Client: The target is a bacterial YCII-related domain-containing protein: MFVVLIHYTKPLAEVDLHKPAHSAYLDQFYANKTMIVSGRRVDGRGGVLIANIASRAELDKLIASDPYKLNGVAEYEVIDFHPGKYAQEFGAFIHATPVINELRPDTPIPGGDVGTTSR

The starting nanobody, numbered sequentially, is: DVQLVESGGGLVQPGGSLRLSCAASESIDPWEPMAWYRQGPGEQRELVAVIFFLGGTYYADSVKGRFTISRDNAKNMVYLLMSNLRPEDTAVYYCNRYAKTPWGQGTQVTVSS

Predicted complex (target, then binder):
């Protein structure tokens, strides 16, 4: 599991020119549970991404396609960690790591035992 | 070196539609976002639309709801479907990898009655 620290290398006004494209880029990864959470740092100097992705190589491709990276307004620090302890609700991200190449819209969704109380 | 060739431009009346095509000379990395830009008379080049690997899209506010970007990686093609065209859409349209240089020759779109 990866924590990605985004460090802005340009003034916030220049970074924010690319924020709409960056947001659209991120939305694809929320849809397939690759992105768990993302947000701007409270100090305004960068952001944080938490990603559940199969490998560092796939994460590097994800980062390389970020509008912030491509426009030269950010640099990235990656922390790879093993989640040793976690809240019960977080377990869904620990046991099933998506493979990005298999996350295309035409990939069949497995018919599922969802274990929910919606019955 | 991937070469990108734009086509499908022309003269159209206001309210009309065009589909621009962008042909790549070889396969483009599927992870690489593709984009359409335009440059109007006396204007700076502006971003029009982006398509990302998983099909996510971004549109400039000036074209949102009227233009649709699409991508066919098997055919090495990128498209821009333009609907409800306005005189303000008159520009040379360029296809490129997002945020990359250099630029091709583009294709002229002229919206005039």
């Amino acid at each position: 599991m990866f924590v990605v620290l985004i460090h802005y290398t340009k003034p916030l006004a220049e970074v924010d020119l690319h924020k709409p494209a960056h947001s659209a880029y991120l939305d694809q990864f929320y849809a397939n549970k690759t992105m768990i959470v993302s947000g701007r740092r409270v100090d305004g100097r960068g952001g944080v991404l938490i990603a559940n992705i199969a490998s560092r190589a796939e994460l590097d491709k994800l980062i390389a396609s970020d509008p912030y990276k491509l426009n030269g307004v950010a640099e990235y620090e990656v922390i790879d960690f093993h989640p040793g302890k976690y809240a019960q609700e977080f377990g869904a991200f620990i046991h099933a790591t998506p493979v990005i190449n298999e996350l295309r819209p035409d990939t069949p969704i497995p018919g599922g035992d969802v274990g929910t109380t919606s019955r | 070196d991937v070469q990108l060739v734009e086509s499908g431009g022309g003269l159209v009346q206001p309210g009309g539609s065009l589909r621009l095509s962008c042909a790549a000379s070889e396969s483009i990395d599927p992870w690489e976002p593709m984009a359409w830009y335009r440059q109007g008379p006396g204007e700076q080049r502006e971003l029009v639309a982006v398509i990302f690997f998983l099909g996510g899209t971004y549109y400039a506010d000036s074209v949102k709801g009227r233009f649709t970007i699409s991508r066919d990686n098997a055919k090495n093609m990128v498209y821009l479907l333009m609907s409800n065209l306005r005189p303000e859409d008159t520009a040379v349209y360029y296809c490129n990898r997002y945020a990359k240089t250099p630029w091709g020759q583009g294709t002229q779109v002229t919206v005039s009655s």

Consultant: All structures and outcomes here are computed, and none has been tested by experiment.

Client: Should W31I/Y98N be considered a downgrade from the starting nanobody, our first parent?

Consultant: Yes, a large predicted downgrade, with no reliable binding pose. In the parent, W31 in CDR1 rests against the target's K61 and I100, while Y98 in CDR3 lies on its P67 and L70 and hydrogen-bonds to its N71. Both mutations remove a broad aromatic surface, and either could be responsible.

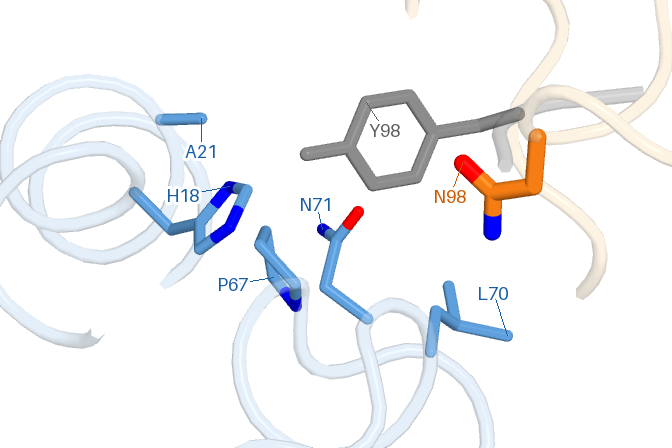
Y98N on the parent's pose near target P67, L70 and N71, with the old side chain gray, the new one orange and target residues blue. In every panel, a dashed line is a polar contact in that particular model; only those that persist from model to model count as bonds in the text.

Client: Does T57N/Y98F show enhanced affinity over the parent?

Consultant: No, predicted affinity is diminished. CDR2 position 57 only grazes target A24 either way. F98 keeps the ring against target P67 and L70 but lacks the hydroxyl, and the hydrogen bond to N71 disappears. Binder G56 also loses its backbone bond to target Q28. These polar links probably matter, though the two mutations aren't separated.

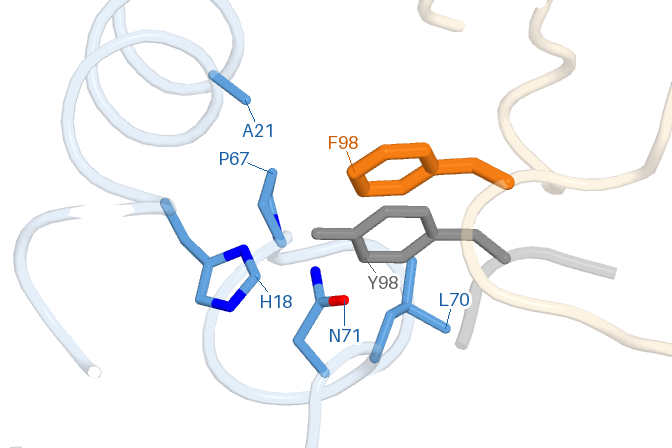
Y98F with target P67, L70 and N71.

Client: Will the target be bound less tightly after G55P/Y58P/Y98T?

Consultant: Yes, far less tightly in the model, and the pose moves. In CDR2, P55 reaches target E102 and R104, and P58 trades tyrosine's contacts with P20 and A21 for A24 and Q28. T98 still bonds to target N71 but leaves L70. Despite new contacts, binder F52 loses target P67, A99 loses L70, and L54 loses its backbone bond to Q28, which may outweigh the gains.

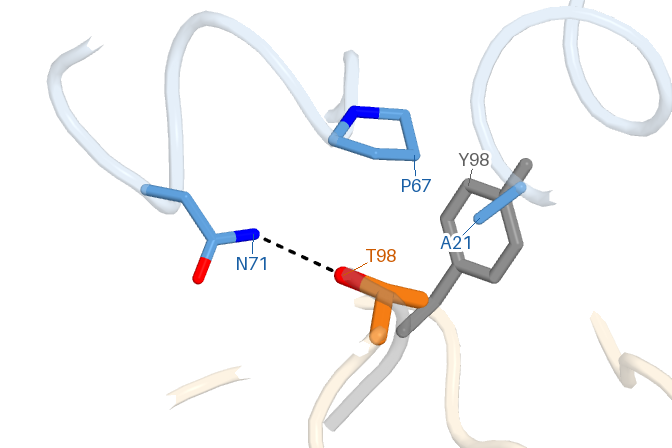
Y98T with target A21, P67 and N71, the parent overlaid on the new pose.

Client: Is F53I/Y58K/A99L a downgrade?

Consultant: Yes, a predicted downgrade. The pose shifts, and CDR2 position 53 moves from target I100 to F29. K58 retains target P20 and A21, while L99 in CDR3 adds N71 to alanine's contact with L70. Binder W31 gains contacts too, so these changes don't readily explain the decline.

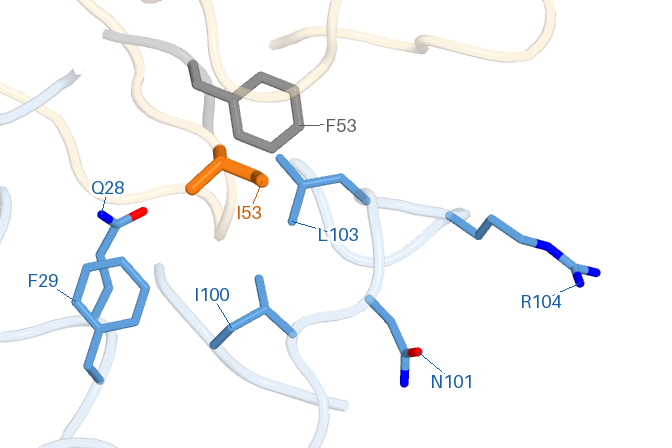
F53I with target Q28, F29 and I100.

Client: Does P33E/L54N enhance affinity?

Consultant: No, it is predicted to fall sharply, and no dependable complex emerges. The parent's P33 in CDR1 sits against target S65 and L70, and its L54 covers Q28 and F29. Putting a charge and a polar amide against these partly greasy surfaces probably costs packing.

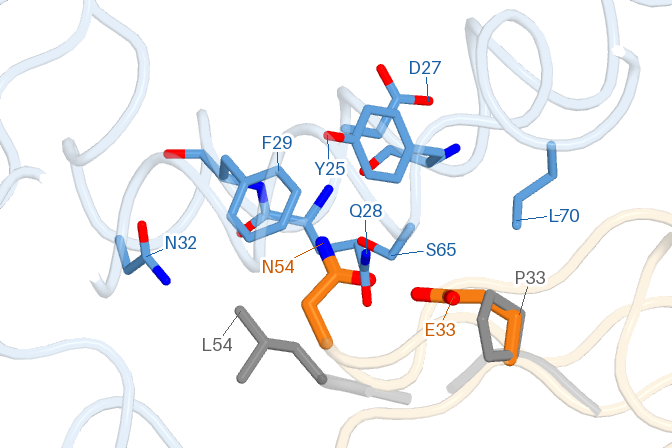
L54N and P33E on the parent's pose, near target Q28, F29, S65 and L70.

Client: Is binding looser after F53Y/Y98N?

Consultant: Yes, much looser by prediction, with the nanobody's placement uncertain. Y53 adds a hydroxyl to a ring that lay against target I100. N98 again removes the ring that met target P67 and L70, making it a recurring suspect, though it never appears alone.

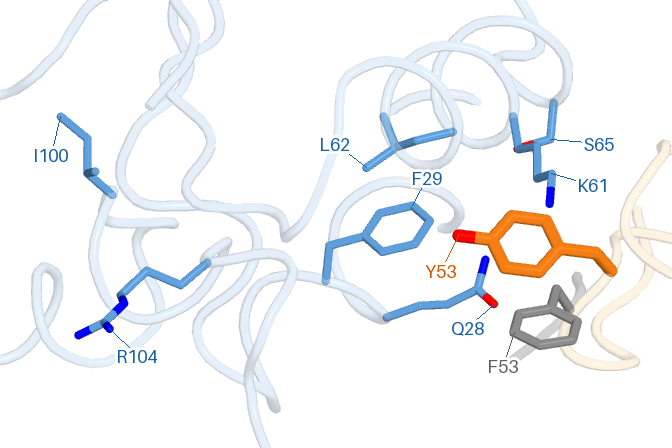
F53Y with target F29, K61 and I100.

Client: Would you count W31F/F52L/L54F as a downgrade?

Consultant: Yes, a severe one in the predictions, leaving no credible pose. The parent's F52 in CDR2 touches target A24, Y25, Q28 and P67, a spread that leucine may not cover. Binder position 31 also shrinks and 54 grows. All three stay hydrophobic, so greasiness alone seems insufficient.

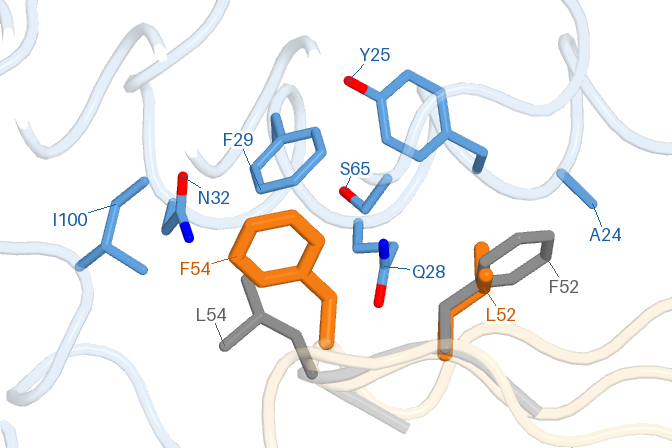
L54F and F52L on the parent's pose, near target Y25, Q28 and F29.

Client: Is affinity enhanced with F52Y/F53T/Y98N?

Consultant: No, computed affinity is greatly diminished, and the pose is unresolved. Y52 would bring a hydroxyl among target A24, Y25 and P67, while T53 gives up the ring beside I100. With N98 also present, this says little about either CDR2 mutation individually.

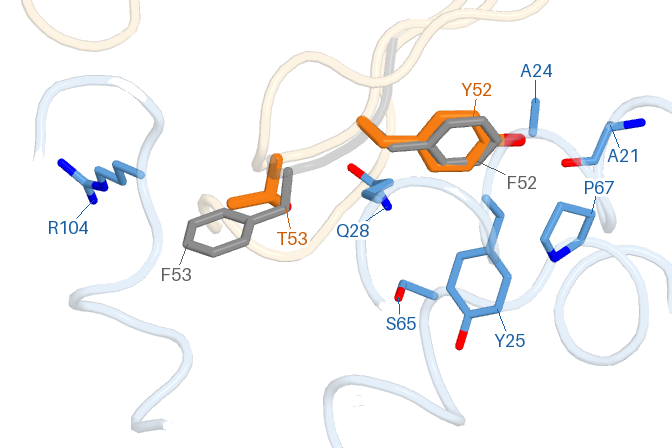
F52Y and F53T on the parent's pose, near target A24, Y25 and P67.

Client: Will the target be held less tightly after P33D/L54K/G55Q?

Consultant: Yes, far less tightly, the model suggests, with no trustworthy docking. Charges replace the nonpolar side chains that met target L70 and F29, and burying charge is costly. Binder G55 only brushes target Q28, but glutamine could restrict the shape of its loop.

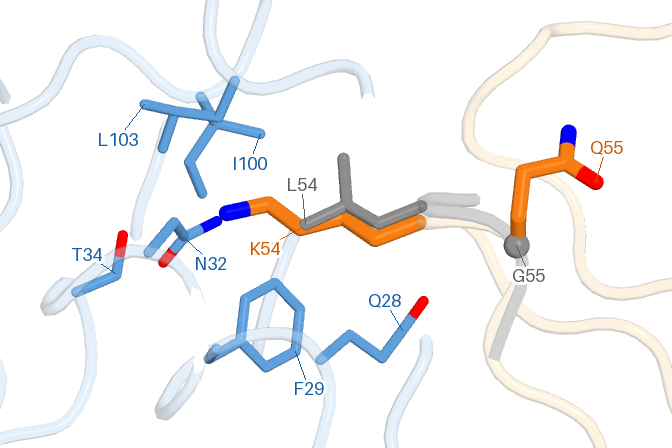
L54K and G55Q on the parent's pose, near target Q28, F29 and N32.

Client: Does F52G/T57E/K100R rank as a downgrade?

Consultant: Yes, a major predicted downgrade, without a settled pose. Binder T57 and K100 have only glancing contact with target A24 and L70, respectively. The likelier cause is G52, which removes the entire side chain bridging target Y25 and P67.

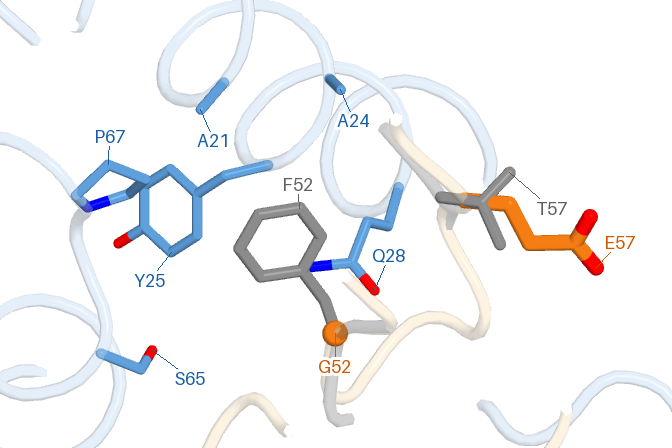
F52G and T57E on the parent's pose, near target A24, Y25 and P67.

Client: Do we get enhanced affinity from P33L/G56N/Y98Q?

Consultant: No, expected affinity drops steeply, and no convincing complex forms. L33 replaces a compact, rigid proline beside target S65 and L70. N56 may distort the backbone that bonds to target Q28. Q98 can still make hydrogen bonds, but offers no ring to target P67.

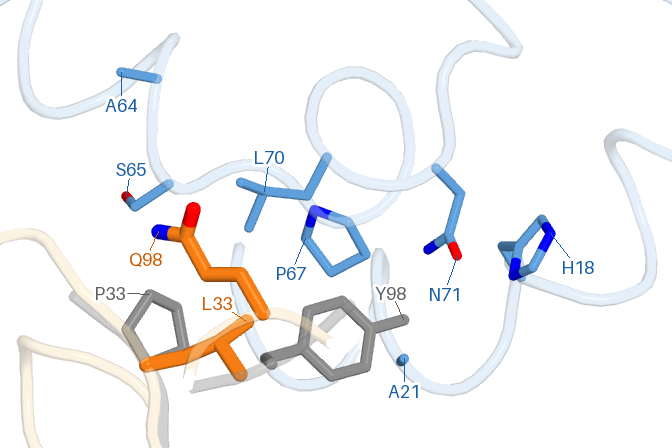
Y98Q and P33L on the parent's pose, near target S65, P67, L70 and N71.

Client: Does P33S/Y58F/Y98W loosen the hold on the target?

Consultant: Yes, substantially in the prediction, which cannot place the nanobody reliably. S33 gives up proline's rigidity beside target L70, and F58 drops a hydroxyl from the residue facing P20 and A21. W98 stays aromatic, but its larger ring may not reproduce tyrosine's bond to target N71.

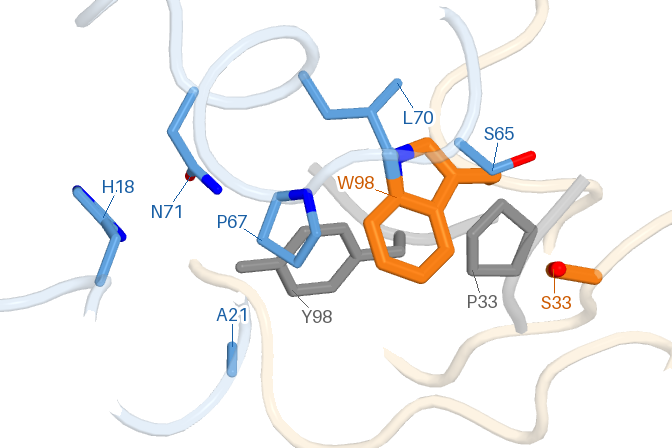
Y98W and P33S with target S65, P67, L70 and N71.

Client: Should F52P/L54F be considered a downgrade?

Consultant: Yes, the computed loss is large, and no firm pose remains. Proline removes the ring against target Y25 and P67 and constrains the CDR2 backbone. F54 could crowd target Q28 and F29, but both its appearances accompany a mutation at 52, so its own effect is unknown.

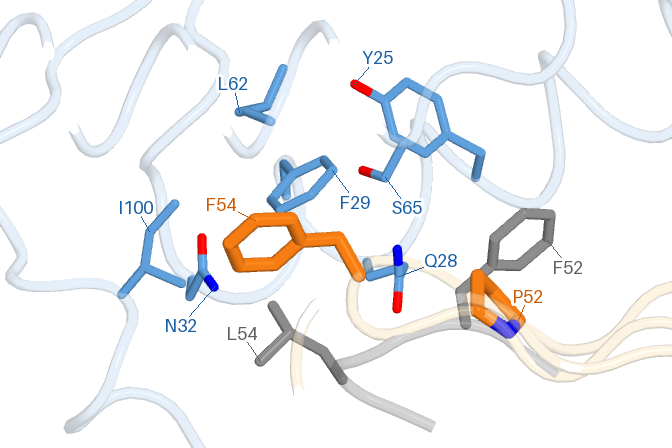
L54F and F52P on the parent's pose, near target Y25, Q28 and F29.

Client: Does F52W/Y98S show enhanced affinity?

Consultant: No, modelled affinity is much diminished, with no believable pose. Tryptophan may be too bulky for phenylalanine's place between target Y25 and P67. Serine keeps a hydroxyl at binder position 98, but on a much shorter side chain with little surface for target P67 and L70.

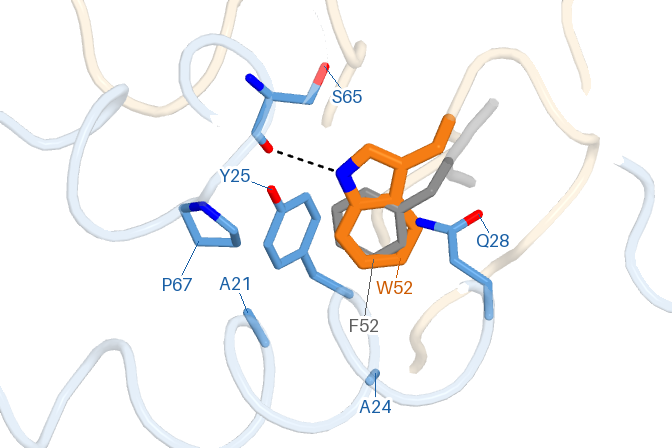
F52W with target A24, Y25, Q28 and P67.

Client: Will binding be less tight after L54T/G55H/A99M?

Consultant: Yes, it is predicted to be far weaker, and the pose is indeterminate. T54 puts a polar, branched side chain where leucine met target Q28 and F29, and H55 adds bulk next door. M99 is much longer than the alanine against target L70. Any of these could disturb the fit.

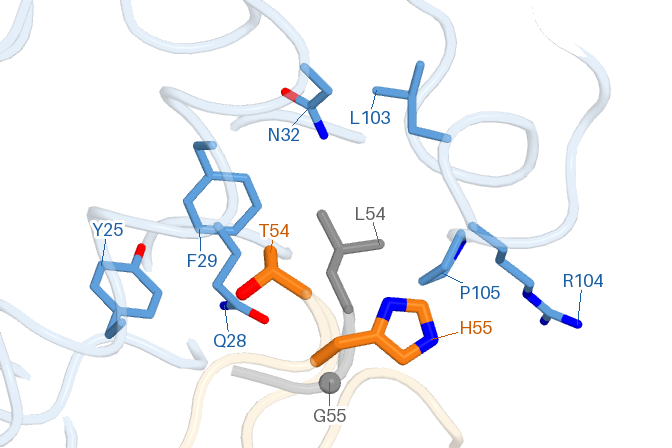
L54T and G55H on the parent's pose, near target Q28, F29 and N32.

Client: Is F53V/L54A/Y58H a downgrade from the parent?

Consultant: No, a predicted upgrade, and it becomes the new parent. The pose shifts, with V53 leaving target I100 for F29 and E102 and making a backbone-to-backbone hydrogen bond with L103. A54 loses target F29 but keeps its packing and backbone bond with Q28. H58 retains target P20 and A21, and binder W31 now reaches F29. Smaller side chains may let CDR2 settle better, though no single mutation can take the credit.

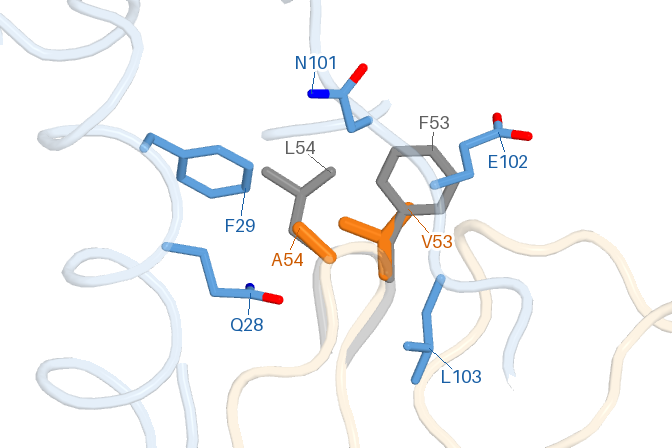
L54A and F53V with target Q28, F29, E102 and L103, the earlier binder overlaid on the new pose.

Client: Does A54L/A99T show enhanced affinity over this parent?

Consultant: Yes, predicted affinity is enhanced, and both mutations carry forward into the new parent. The pose adjusts again. Restored L54 regains target F29 while keeping its backbone bond to Q28, and T99 meets L70 as alanine did. Recovered hydrophobic packing is a plausible explanation, but threonine may contribute too.

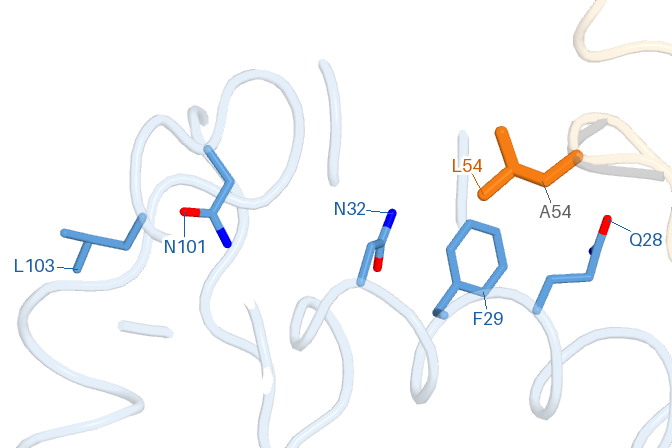
A54L with target Q28, F29 and N32.

Client: Will the target be bound less tightly after F52L/V53L/T99L?

Consultant: Yes, much less tightly as modelled, with no secure pose. L52 again removes the ring against target A24, Y25, Q28 and P67. The other leucines enlarge the small side chains touching target F29 and L70, possibly crowding both places.

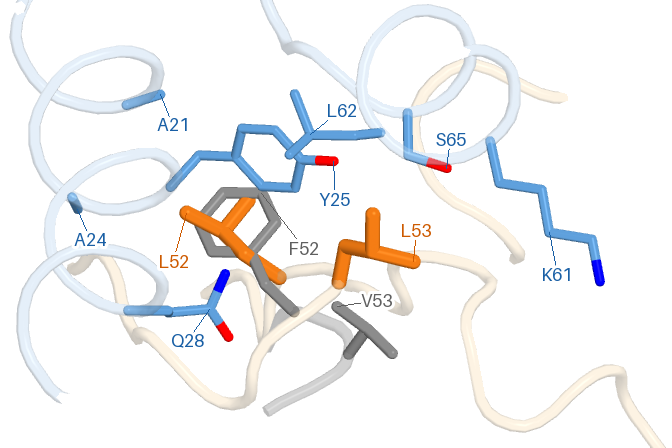
F52L and V53L on the parent's pose, near target A24, Y25 and Q28.

Client: Should we regard L54T/T99H as a downgrade?

Consultant: Yes, a steep predicted downgrade, again lacking a reliable pose. T54 sacrifices leucine's nonpolar reach toward target F29. Alanine was tolerated there, so polarity or branching may matter more than lost size. H99 also sets a bulkier, polar ring beside target L70.

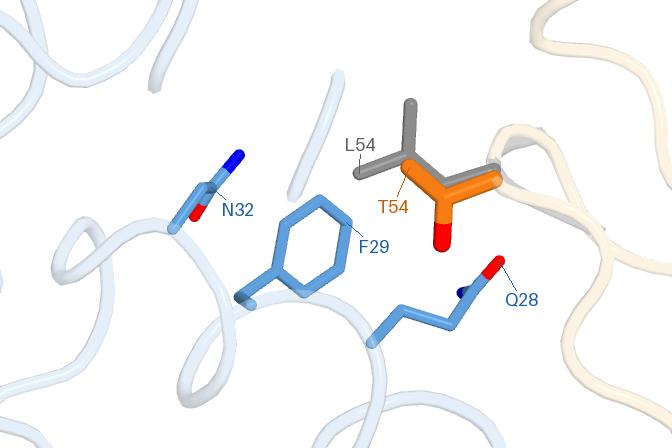
L54T on the parent's pose, near target Q28, F29 and N32.

Client: Which design is best overall?

Consultant: The one from step 17, carrying F53V/Y58H/A99T relative to the start. It is predicted to bind far better than the starting nanobody, with a confidently modelled interface: DVQLVESGGGLVQPGGSLRLSCAASESIDPWEPMAWYRQGPGEQRELVAVIFVLGGTHYADSVKGRFTISRDNAKNMVYLLMSNLRPEDTAVYYCNRYTKTPWGQGTQVTVSS

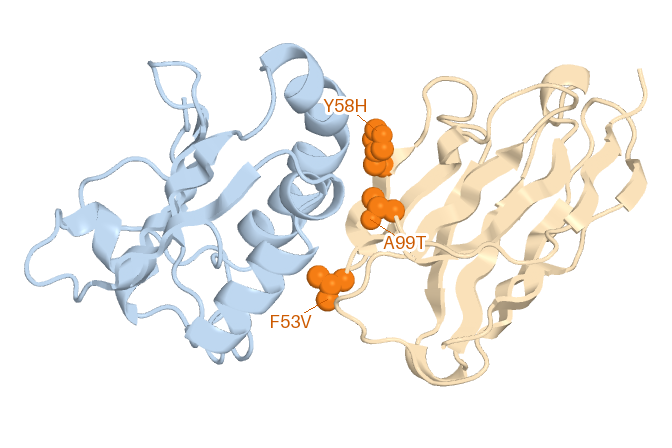
The final complex, with the target pale blue, the binder pale orange and side chains differing from the start as orange spheres.

Client: What does this target want from a binder?

Consultant: The predictions favor close, mostly nonpolar packing on its helices, secured by a few hydrogen bonds. They favor phenylalanine at binder position 52 against target A24, Y25, Q28 and P67, and tyrosine at 98 to cover P67 and L70 and bond to N71. Binder W31 spans target F29, K61 and L62, and P33 meets S65 and L70. Every variant changing one of those four binder positions fares worse, although always with other mutations present.

In CDR2, the favored arrangement is a compact V53 and nonpolar L54 against target F29, with the backbones of L54, G55 and G56 bonding to Q28. Histidine at 58 suits target P20 and A21, and a small residue such as threonine at 99 suits L70. The predictions argue against replacing those aromatic anchors or the two glycines, putting charged or polar side chains at 33 or 54, and adding bulk at 99.